# Fitting a helical minibinder to a DoxX family protein

The surface this binder covers is a largely hydrophobic stretch of helices and adjoining loops, with some positive charge alongside. It belongs to a DoxX family protein from Actinomycetes.

Target sequence: MKFSTALLRAVPGAFILNSGIGKLGLDEESAAGLQQMAANGVPMVENMTPAQFGKFLSYGEIAVGSALLLPFVPTRIAGAALTTFAAGLVANYFSIDSMTKDDGIRPSEDGTAVAKDTWLAAIGLALLISGGSKKKKKSVKK

Starting binder sequence: DEEKKLSIAISKFIALFTVQFAKLLGADEDEVEEVEKEVEEADDPDAIADAAVETVELLFRKLRQ

Predicted structure:
């Protein structure tokens, strides 16, 4: 595994794993609040109860974080998981009016932290490309 | 050999989760279900990885529509 790939997996993986573990104790009221917020970008989560959503989010973050941190998980699989997870976060950012300024793109003060989820999407795509775009072996001059 | 089985099992779990989340995001349910079967039937890491990448492609195809 290249050092650059290890960095792109380790740092966001640790952050996401910690976030997921922190959600294991989420009470039903807090889970309902997160669910309502998520429904702005991902309406299908409304099909879950608040308890189901809280577990889904917690286990999902743990799964993505673990996939990034565990070196025996292929980089392409970790990248696919992160990209898919981050796509939901990005959809949420653009769907909540208070997160953006009047142009619907630039982050408001409240949206600055959430806007950084676009960085997770970029990292996930980079991992997919580095792991899945295996080009033919080139001759390399010594 | 037990490490390889564990690696495949964890990789399948991660790929199946990716498939389910893509479905929640609007990826086509029938196409995603086919990819889900590919993950379940795979017995090597490359096949699992190919299915995971296909899941992302299905998601982005839907988002572009």
């Amino acid at each position: 595994m290249k050092f650059s790939t290890a960095l792109l997996r380790a740092v966001p993986g640790a952050f996401i794993l910690n976030s997921g573990i922190g959600k294991l104790g989420l009470d039903e009221e807090s889970a309902a609040g997160l669910q309502q917020m998520a429904a702005n970008g991902v309406p299908m989560v409304e099909n879950m109860t608040p308890a189901q959503f809280g577990k889904f989010l917690s286990y999902g973050e743990i799964a993505v974080g673990s996939a990034l941190l565990l070196p025996f998980v292929p980089t392409r699989i970790a990248g696919a998981a992160l990209t898919t997870f981050a796509a939901g976060l990005v959809a949420n950012y653009f769907s909540i009016d208070s997160m953006t300024k009047d142009d619907g793109i630039r982050p408001s003060e409240d949206g600055t932290a959430v806007a950084k989820d676009t960085w997770l999407a970029a990292i996930g795509l980079a991992l997919l490309i580095s792991g899945g775009s295996k080009k033919k072996k080139k001759s390399v001059k010594k | 050999d037990e490490e390889k089985k564990l690696s495949i099992a964890i990789s399948k779990f991660i790929a199946l989760f990716t498939v389910q989340f893509a479905k929640l995001l609007g990826a086509d349910e029938d196409e995603v279900e086919e990819v889900e079967k590919e993950v379940e039937e795979a017995d090597d890491p490359d096949a699992i990885a190919d299915a995971a990448v296909e899941t992302v492609e299905l998601l982005f195809r839907k988002l572009r529509q």

The 65-residue minibinder meets the target with its first and third helices. Helix 1 runs from target Phe72 to Met44 and Phe56, while helix 3 lies across target Arg76, Ile77 and Ala80. All structures and binding effects here are computed rather than measured, and could be mistaken. Each variant is made from, and compared with, the best design so far, called the working design.

## I48T

Binder Ile48, in helix 3, rests against target Ile77. Introduced into the binder, I48T lowers the predicted affinity and is dropped. The complex cannot be modelled reliably, but a smaller, polar threonine would probably cover Ile77 less well.

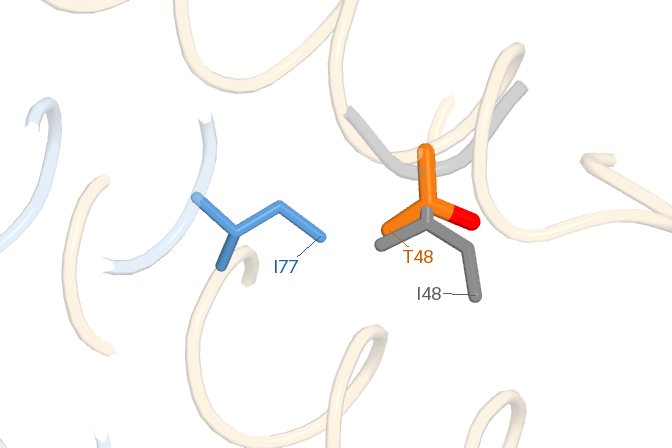
I48T beside target Ile77, with the old side chain in gray, the new one in orange and the target's residues in blue. Only one of the repeated predictions is pictured each time, with dashes for its possible hydrogen bonds; some don't hold up in repeat predictions, and the text doesn't count them.

## I14L, L24F, V56R and L59A

Binder Ile14 touches target Ala63, Ala67 and Ile77, and binder Leu24 touches target Met44, Met48 and Phe56. On helix 3, Val56 meets target Ala80 and Leu128, and Leu59 meets target Thr84. With I14L, L24F, V56R and L59A in place, the target is predicted to be engaged far worse than by the working design.

No dependable structure emerges, and the set is discarded. Putting arginine's charge on a nonpolar patch is a plausible cost, but it cannot be separated from the other edits.

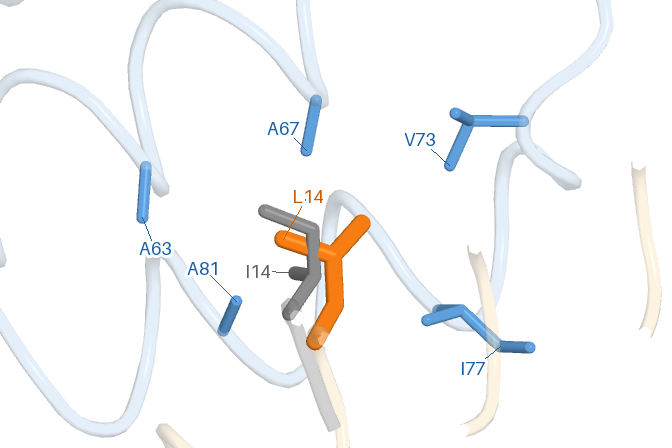
I14L among target Ala63, Ala67, Val73, Ile77 and Ala81.

## L24M

Binder Leu24 sits against target Met44, Met48 and Phe56. The L24M variant is predicted to bind about as tightly as the working design, so leucine stays. Methionine trades target Met44 for Val45, and binder Phe17 picks up target Ala63. One hydrophobic arrangement apparently serves as well as the other.

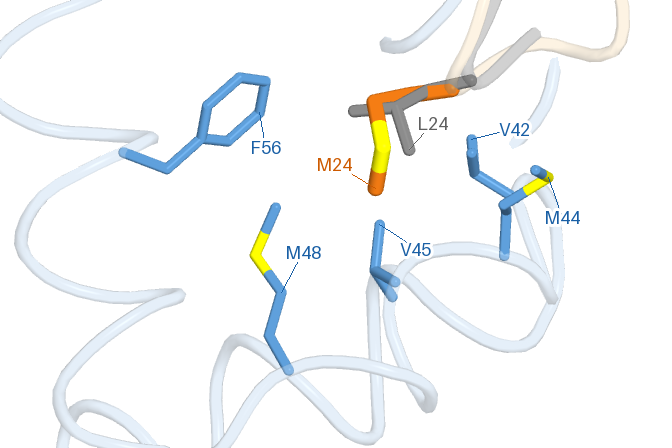
L24M near target Val42, Met44, Val45, Met48 and Phe56.

## A52I

Binder Ala52 places its methyl group against target Ile77. Carrying A52I, the binder forms a weaker predicted interaction than the working design does, and alanine is retained. Isoleucine touches target Ala80 as well as Ile77, so the contacts alone do not explain the loss. The helices may approach too closely here for a branched side chain.

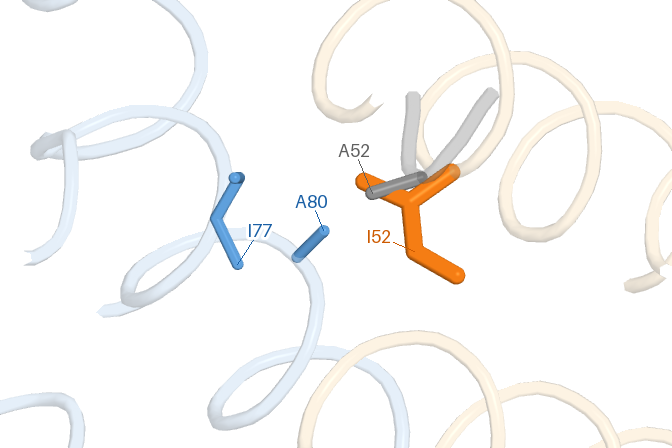
A52I beside target Ile77 and Ala80.

## K23W

Binder Lys23, in helix 1, only grazes target Met44. With K23W, the modelled complex appears as stable as that of the working design, and the edit is not kept. Tryptophan does settle against Met44, but this contact may be too peripheral to matter.

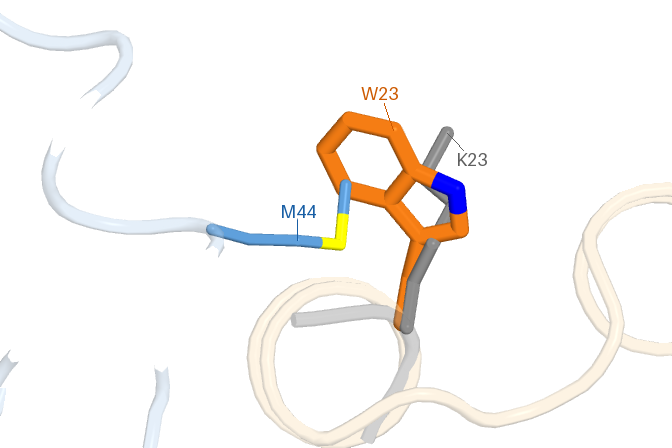
K23W next to target Met44.

## S7R

Binder Ser7 leans on target Phe72 and hydrogen-bonds to its backbone. Introduce S7R and what you get is an improvement in predicted binding, so Arg7 enters the working design.

Arginine keeps the contact with Phe72 but gives up the hydrogen bond. Its long chain and flat, charged tip may suit the aromatic ring better, although the contacts do not establish this.

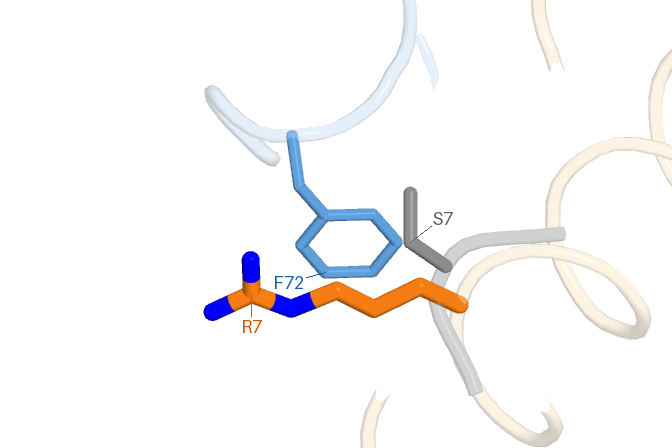
S7R beside target Phe72.

## L24M alongside Arg7

Binder Leu24 still contacts target Met44, Met48 and Phe56. In this background, L24M leaves the predicted affinity about the same and is not adopted. Methionine holds those partners and adds target Val45, while binder Thr18 loses target Thr84. The gain and loss may offset each other.

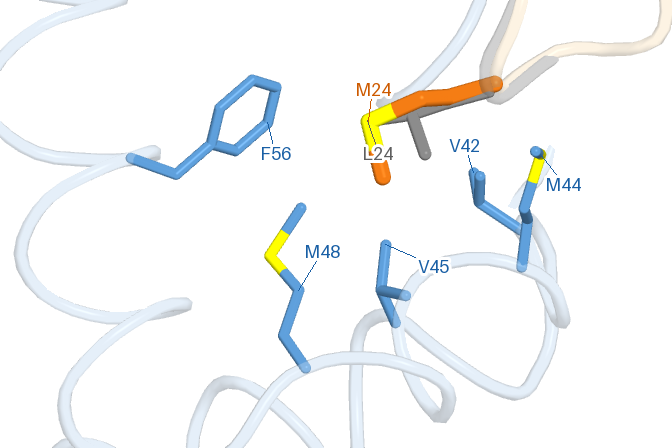
L24M with target Val42, Met44, Val45, Met48 and Phe56.

## V53W

Binder Val53, in helix 3, lies against target Arg76. With V53W in place, the target is engaged less well in the prediction, and valine stays. Tryptophan reaches target Leu128 and Ser133 instead of Arg76. The large ring probably cannot fit where valine sits, and its new contacts seem a poor exchange.

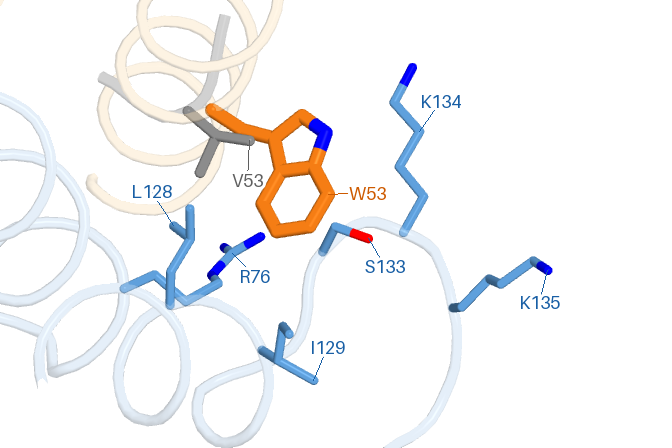
V53W amid target Arg76, Leu128, Ile129, Ser133, Lys134 and Lys135.

## I10M, D50Q, A52V and V53K

Binder Ile10 touches target Phe72, and binder Ala52 touches target Ile77. Target Arg76 forms a salt bridge with binder Asp50 and rests on binder Val53. The variant combining I10M, D50Q, A52V and V53K is predicted to bind far less tightly than the working design and is set aside.

Its placement on the target is uncertain. Removing an acid and adding a lysine near Arg76 could be repulsive, and valine could crowd position 52, but neither effect is isolated.

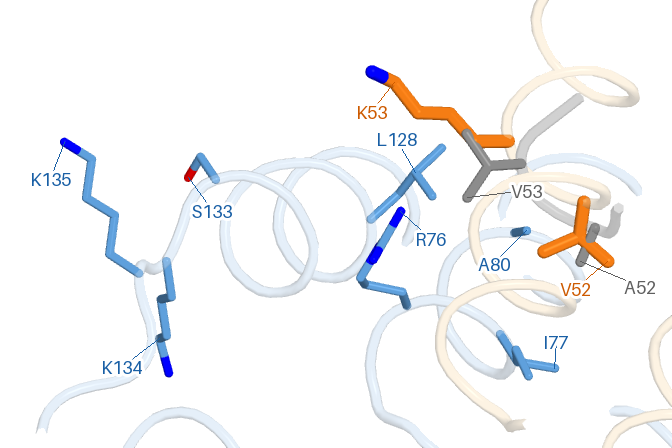
A52V and V53K near target Arg76, Ile77, Ala80 and Leu128.

## S11N

Binder Ser11 lies just within reach of target Val73, Pro74 and Ile77. Carrying S11N, the binder is predicted to form a stronger interaction than the working design does, and Asn11 is carried forward.

Asparagine fits against Val73 and Ile77. Although it is polar, the benefit seems to come from its extra size, which may fill a gap where the target's loop joins a helix.

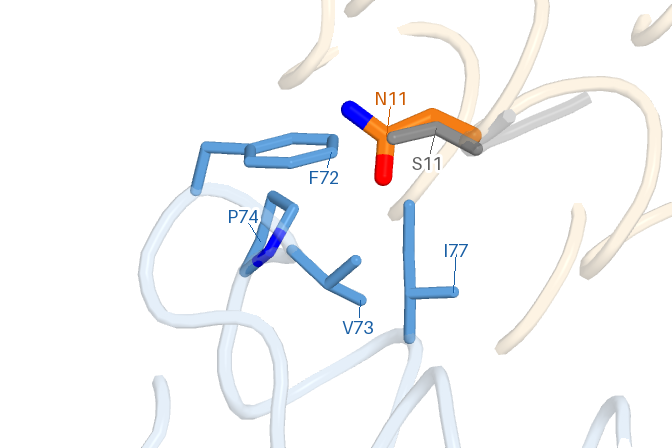
S11N beside target Phe72, Val73, Pro74 and Ile77.

## L24M alongside Arg7 and Asn11

Binder Leu24 again starts against target Met44, Met48 and Phe56. Carrying L24M, the computed complex appears about as stable as before, so the working design is unchanged. Methionine adds target Val45, which suggests that reaching another nonpolar neighbour here is worth little in itself.

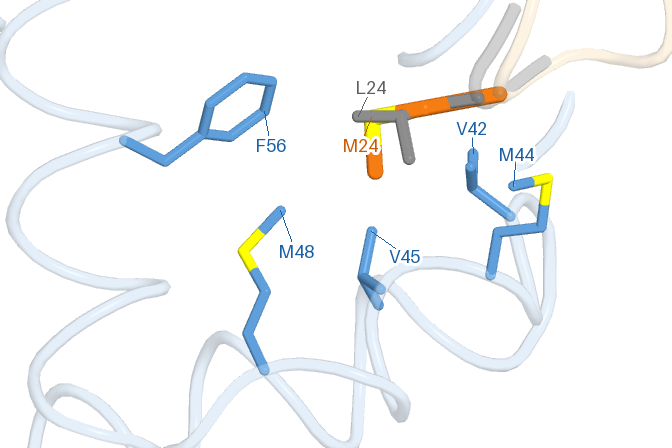
L24M facing target Val42, Met44, Val45, Met48 and Phe56.

## I48W

Binder Ile48 helps cover target Ile77. Introduce I48W and predicted binding declines steeply, so isoleucine remains. Tryptophan hardly meets Ile77. Binder Leu24 gains target Val45, but binder Asn11, Thr18 and Val53 lose target Ile77, Thr84 and Arg76, respectively.

The bulky ring probably shifts the binder on its site. Taken with I48T, this points to a need for a medium-sized hydrophobic side chain.

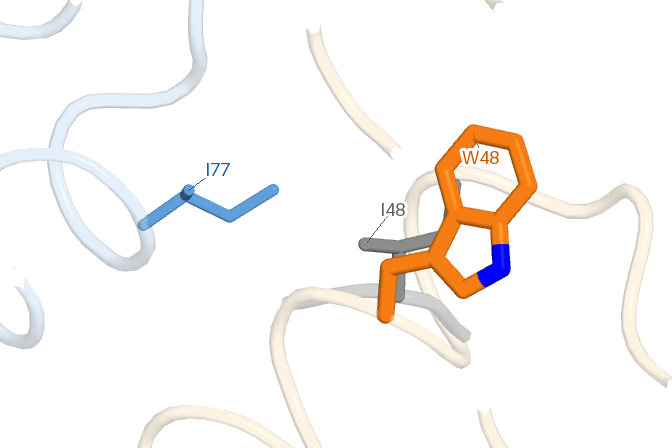
I48W next to target Ile77.

## L6F

Binder Leu6, early in helix 1, has no lasting contact with the target. Introduced into the binder, L6F conserves the predicted affinity and is not retained. Phenylalanine finds no steady partner either. A salt bridge appears elsewhere, between binder Asp46 and target Arg76, without evident benefit.

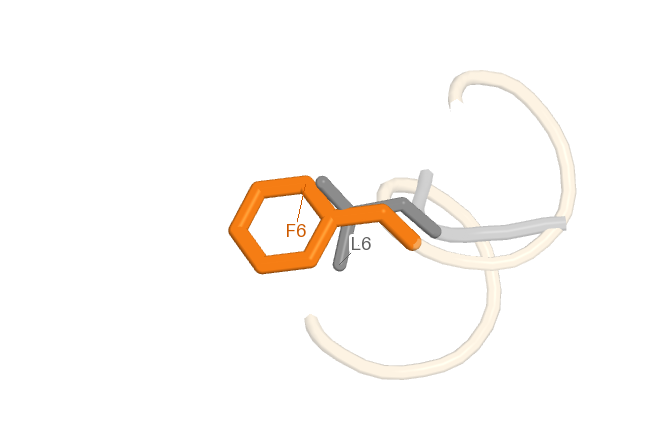
L6F, with no target residue close enough to be drawn.

## K5R

Binder Lys5 also sits outside the interface. With K5R in place, the target is expected to be engaged as well as by the working design, which keeps its lysine. Arginine preserves the charge and likewise makes no persistent contact, probably explaining the tie.

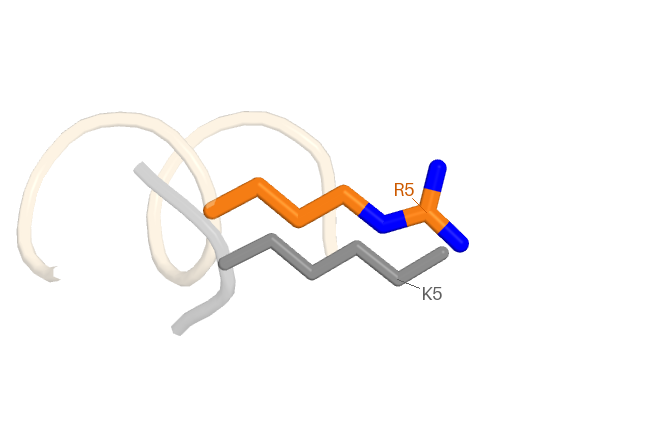
K5R, with no target residue near enough to show.

## K23R, L25M, E40D and P45I

Binder Lys23 brushes target Met44, while binder Leu25 contacts target Val42, Thr84 and Gly88. Binder Glu40, in helix 2, has no regular target partner, and binder Pro45, in helix 3, skims target Pro74 and Ile77. The variant with K23R, L25M, E40D and P45I is predicted to bind far more tightly and becomes the working design.

Met25 keeps target Val42 and Gly88 and exchanges Thr84 for Ala87, while Ile45 now rests on target Pro74. Elsewhere, binder Gln20 gains target Phe56 and binder Phe21 gains target Val64. Arg23 remains marginal, and Asp40 stays off the interface. Better packing at positions 25 and 45 is a reasonable inference, but the credit belongs to the whole set.

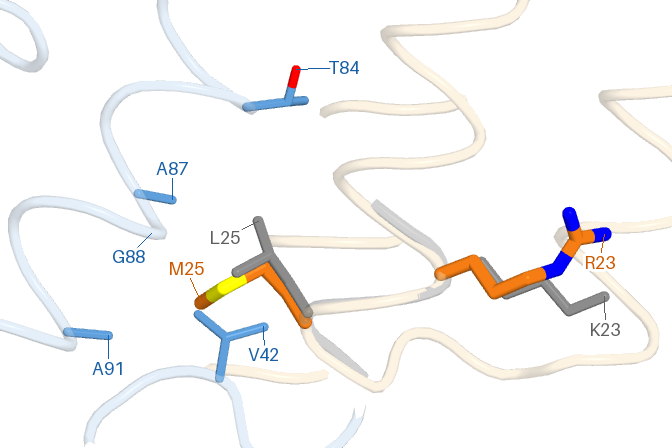
L25M and K23R, with target Val42, Thr84, Ala87, Gly88 and Ala91.

## F21M

Binder Phe21 nestles among target Phe56, Gly60, Val64, Thr84 and Phe85. Carrying F21M, the binder makes a weaker predicted interaction than the working design does, so the ring stays.

Methionine retains only Thr84 and Phe85. Binder Met25 gains target Thr84, but binder Phe17 loses target Tyr59 and Ala63, and binder Thr18 loses target Ala80. The broad, rigid ring seems to bridge the target's helices and keep its own neighbours seated.

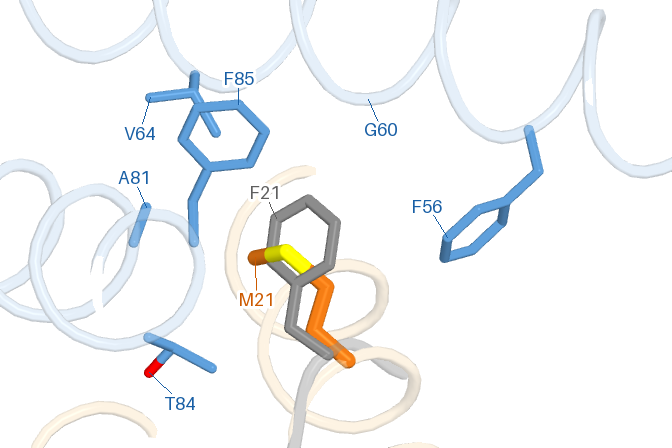
F21M among target Phe56, Gly60, Val64, Ala81, Thr84 and Phe85.

## D50Y

Binder Asp50 forms a salt bridge with target Arg76 and touches target Lys135. With D50Y, the modelled complex appears as stable as that of the working design, and aspartate is kept. Tyrosine lies along target Lys134 through Lys137, while binder Ala49 loses target Arg76. Packing against the lysines may compensate for the missing salt bridge.

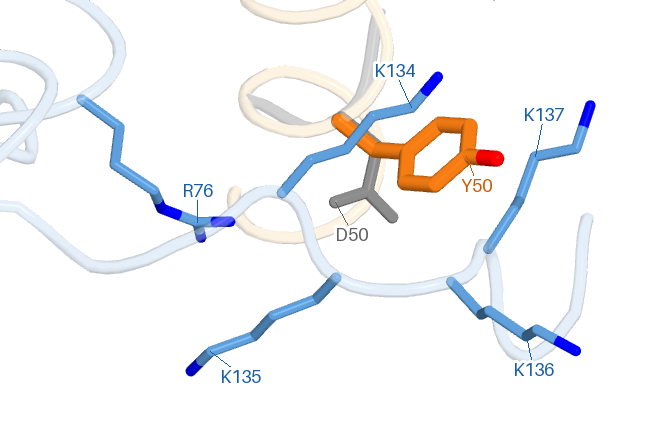
D50Y beside target Arg76 and Lys134 through Lys137.

## R7H, L24M, D30E and I45P

Binder Arg7 contacts target Phe72, and binder Leu24 contacts target Met44, Val45, Met48 and Phe56. Binder Asp30 lacks a steady target partner, and binder Ile45 meets target Pro74. Introduce R7H, L24M, D30E and I45P and the result is a decline in predicted binding, so none is kept.

His7 and Met24 keep the same partners, and Glu30 finds none. Pro45 only grazes target Pro74 and Ile77, and binder Phe13 loses target Ala63. Since L24M alone is neutral in earlier backgrounds, positions 7 and 45 are the likelier causes, though neither edit is tested singly.

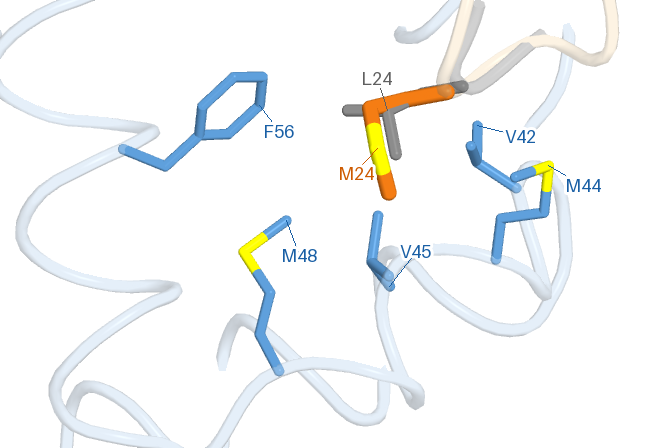
L24M near target Val42, Met44, Val45, Met48 and Phe56.

## The resulting design and what the target wants

The best design carries S7R, S11N, K23R, L25M, E40D and P45I. It is predicted to bind far better than the start, and its interface is modelled with confidence.

Final binder sequence: DEEKKLRIAINKFIALFTVQFARLMGADEDEVEEVEKEVDEADDIDAIADAAVETVELLFRKLRQ

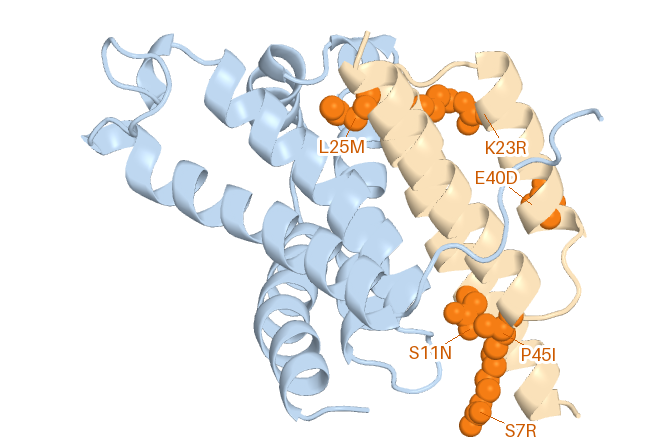
The whole final complex, with the target pale blue, the binder pale orange and side chains that differ from the start as orange spheres.

The predictions favor a mostly hydrophobic face on binder helix 1, built from Ile10, Ile14, Phe17, Thr18, Phe21 and Leu24. Phenylalanine is preferred to methionine at position 21, whereas leucine and methionine serve equally at 24. By the target's Phe72 loop, arginine at binder position 7 and asparagine at 11 each outdo serine. Met25 and Ile45 are supported only as part of their group.

On helix 3, the predictions favor a compact fit around target Arg76 and Ile77: isoleucine at binder position 48, alanine at 52 and valine at 53. Binder Asp46 and Asp50 pair with target Arg76, and binder Glu57 and Glu31 with target Lys134 and Lys138, although tyrosine does as well at position 50. They offer little for the edits tried alone at binder positions 5, 6 and 23. They argue against threonine at 48, extra bulk at 48, 52 or 53 and, more tentatively, positive charge at 53 or 56.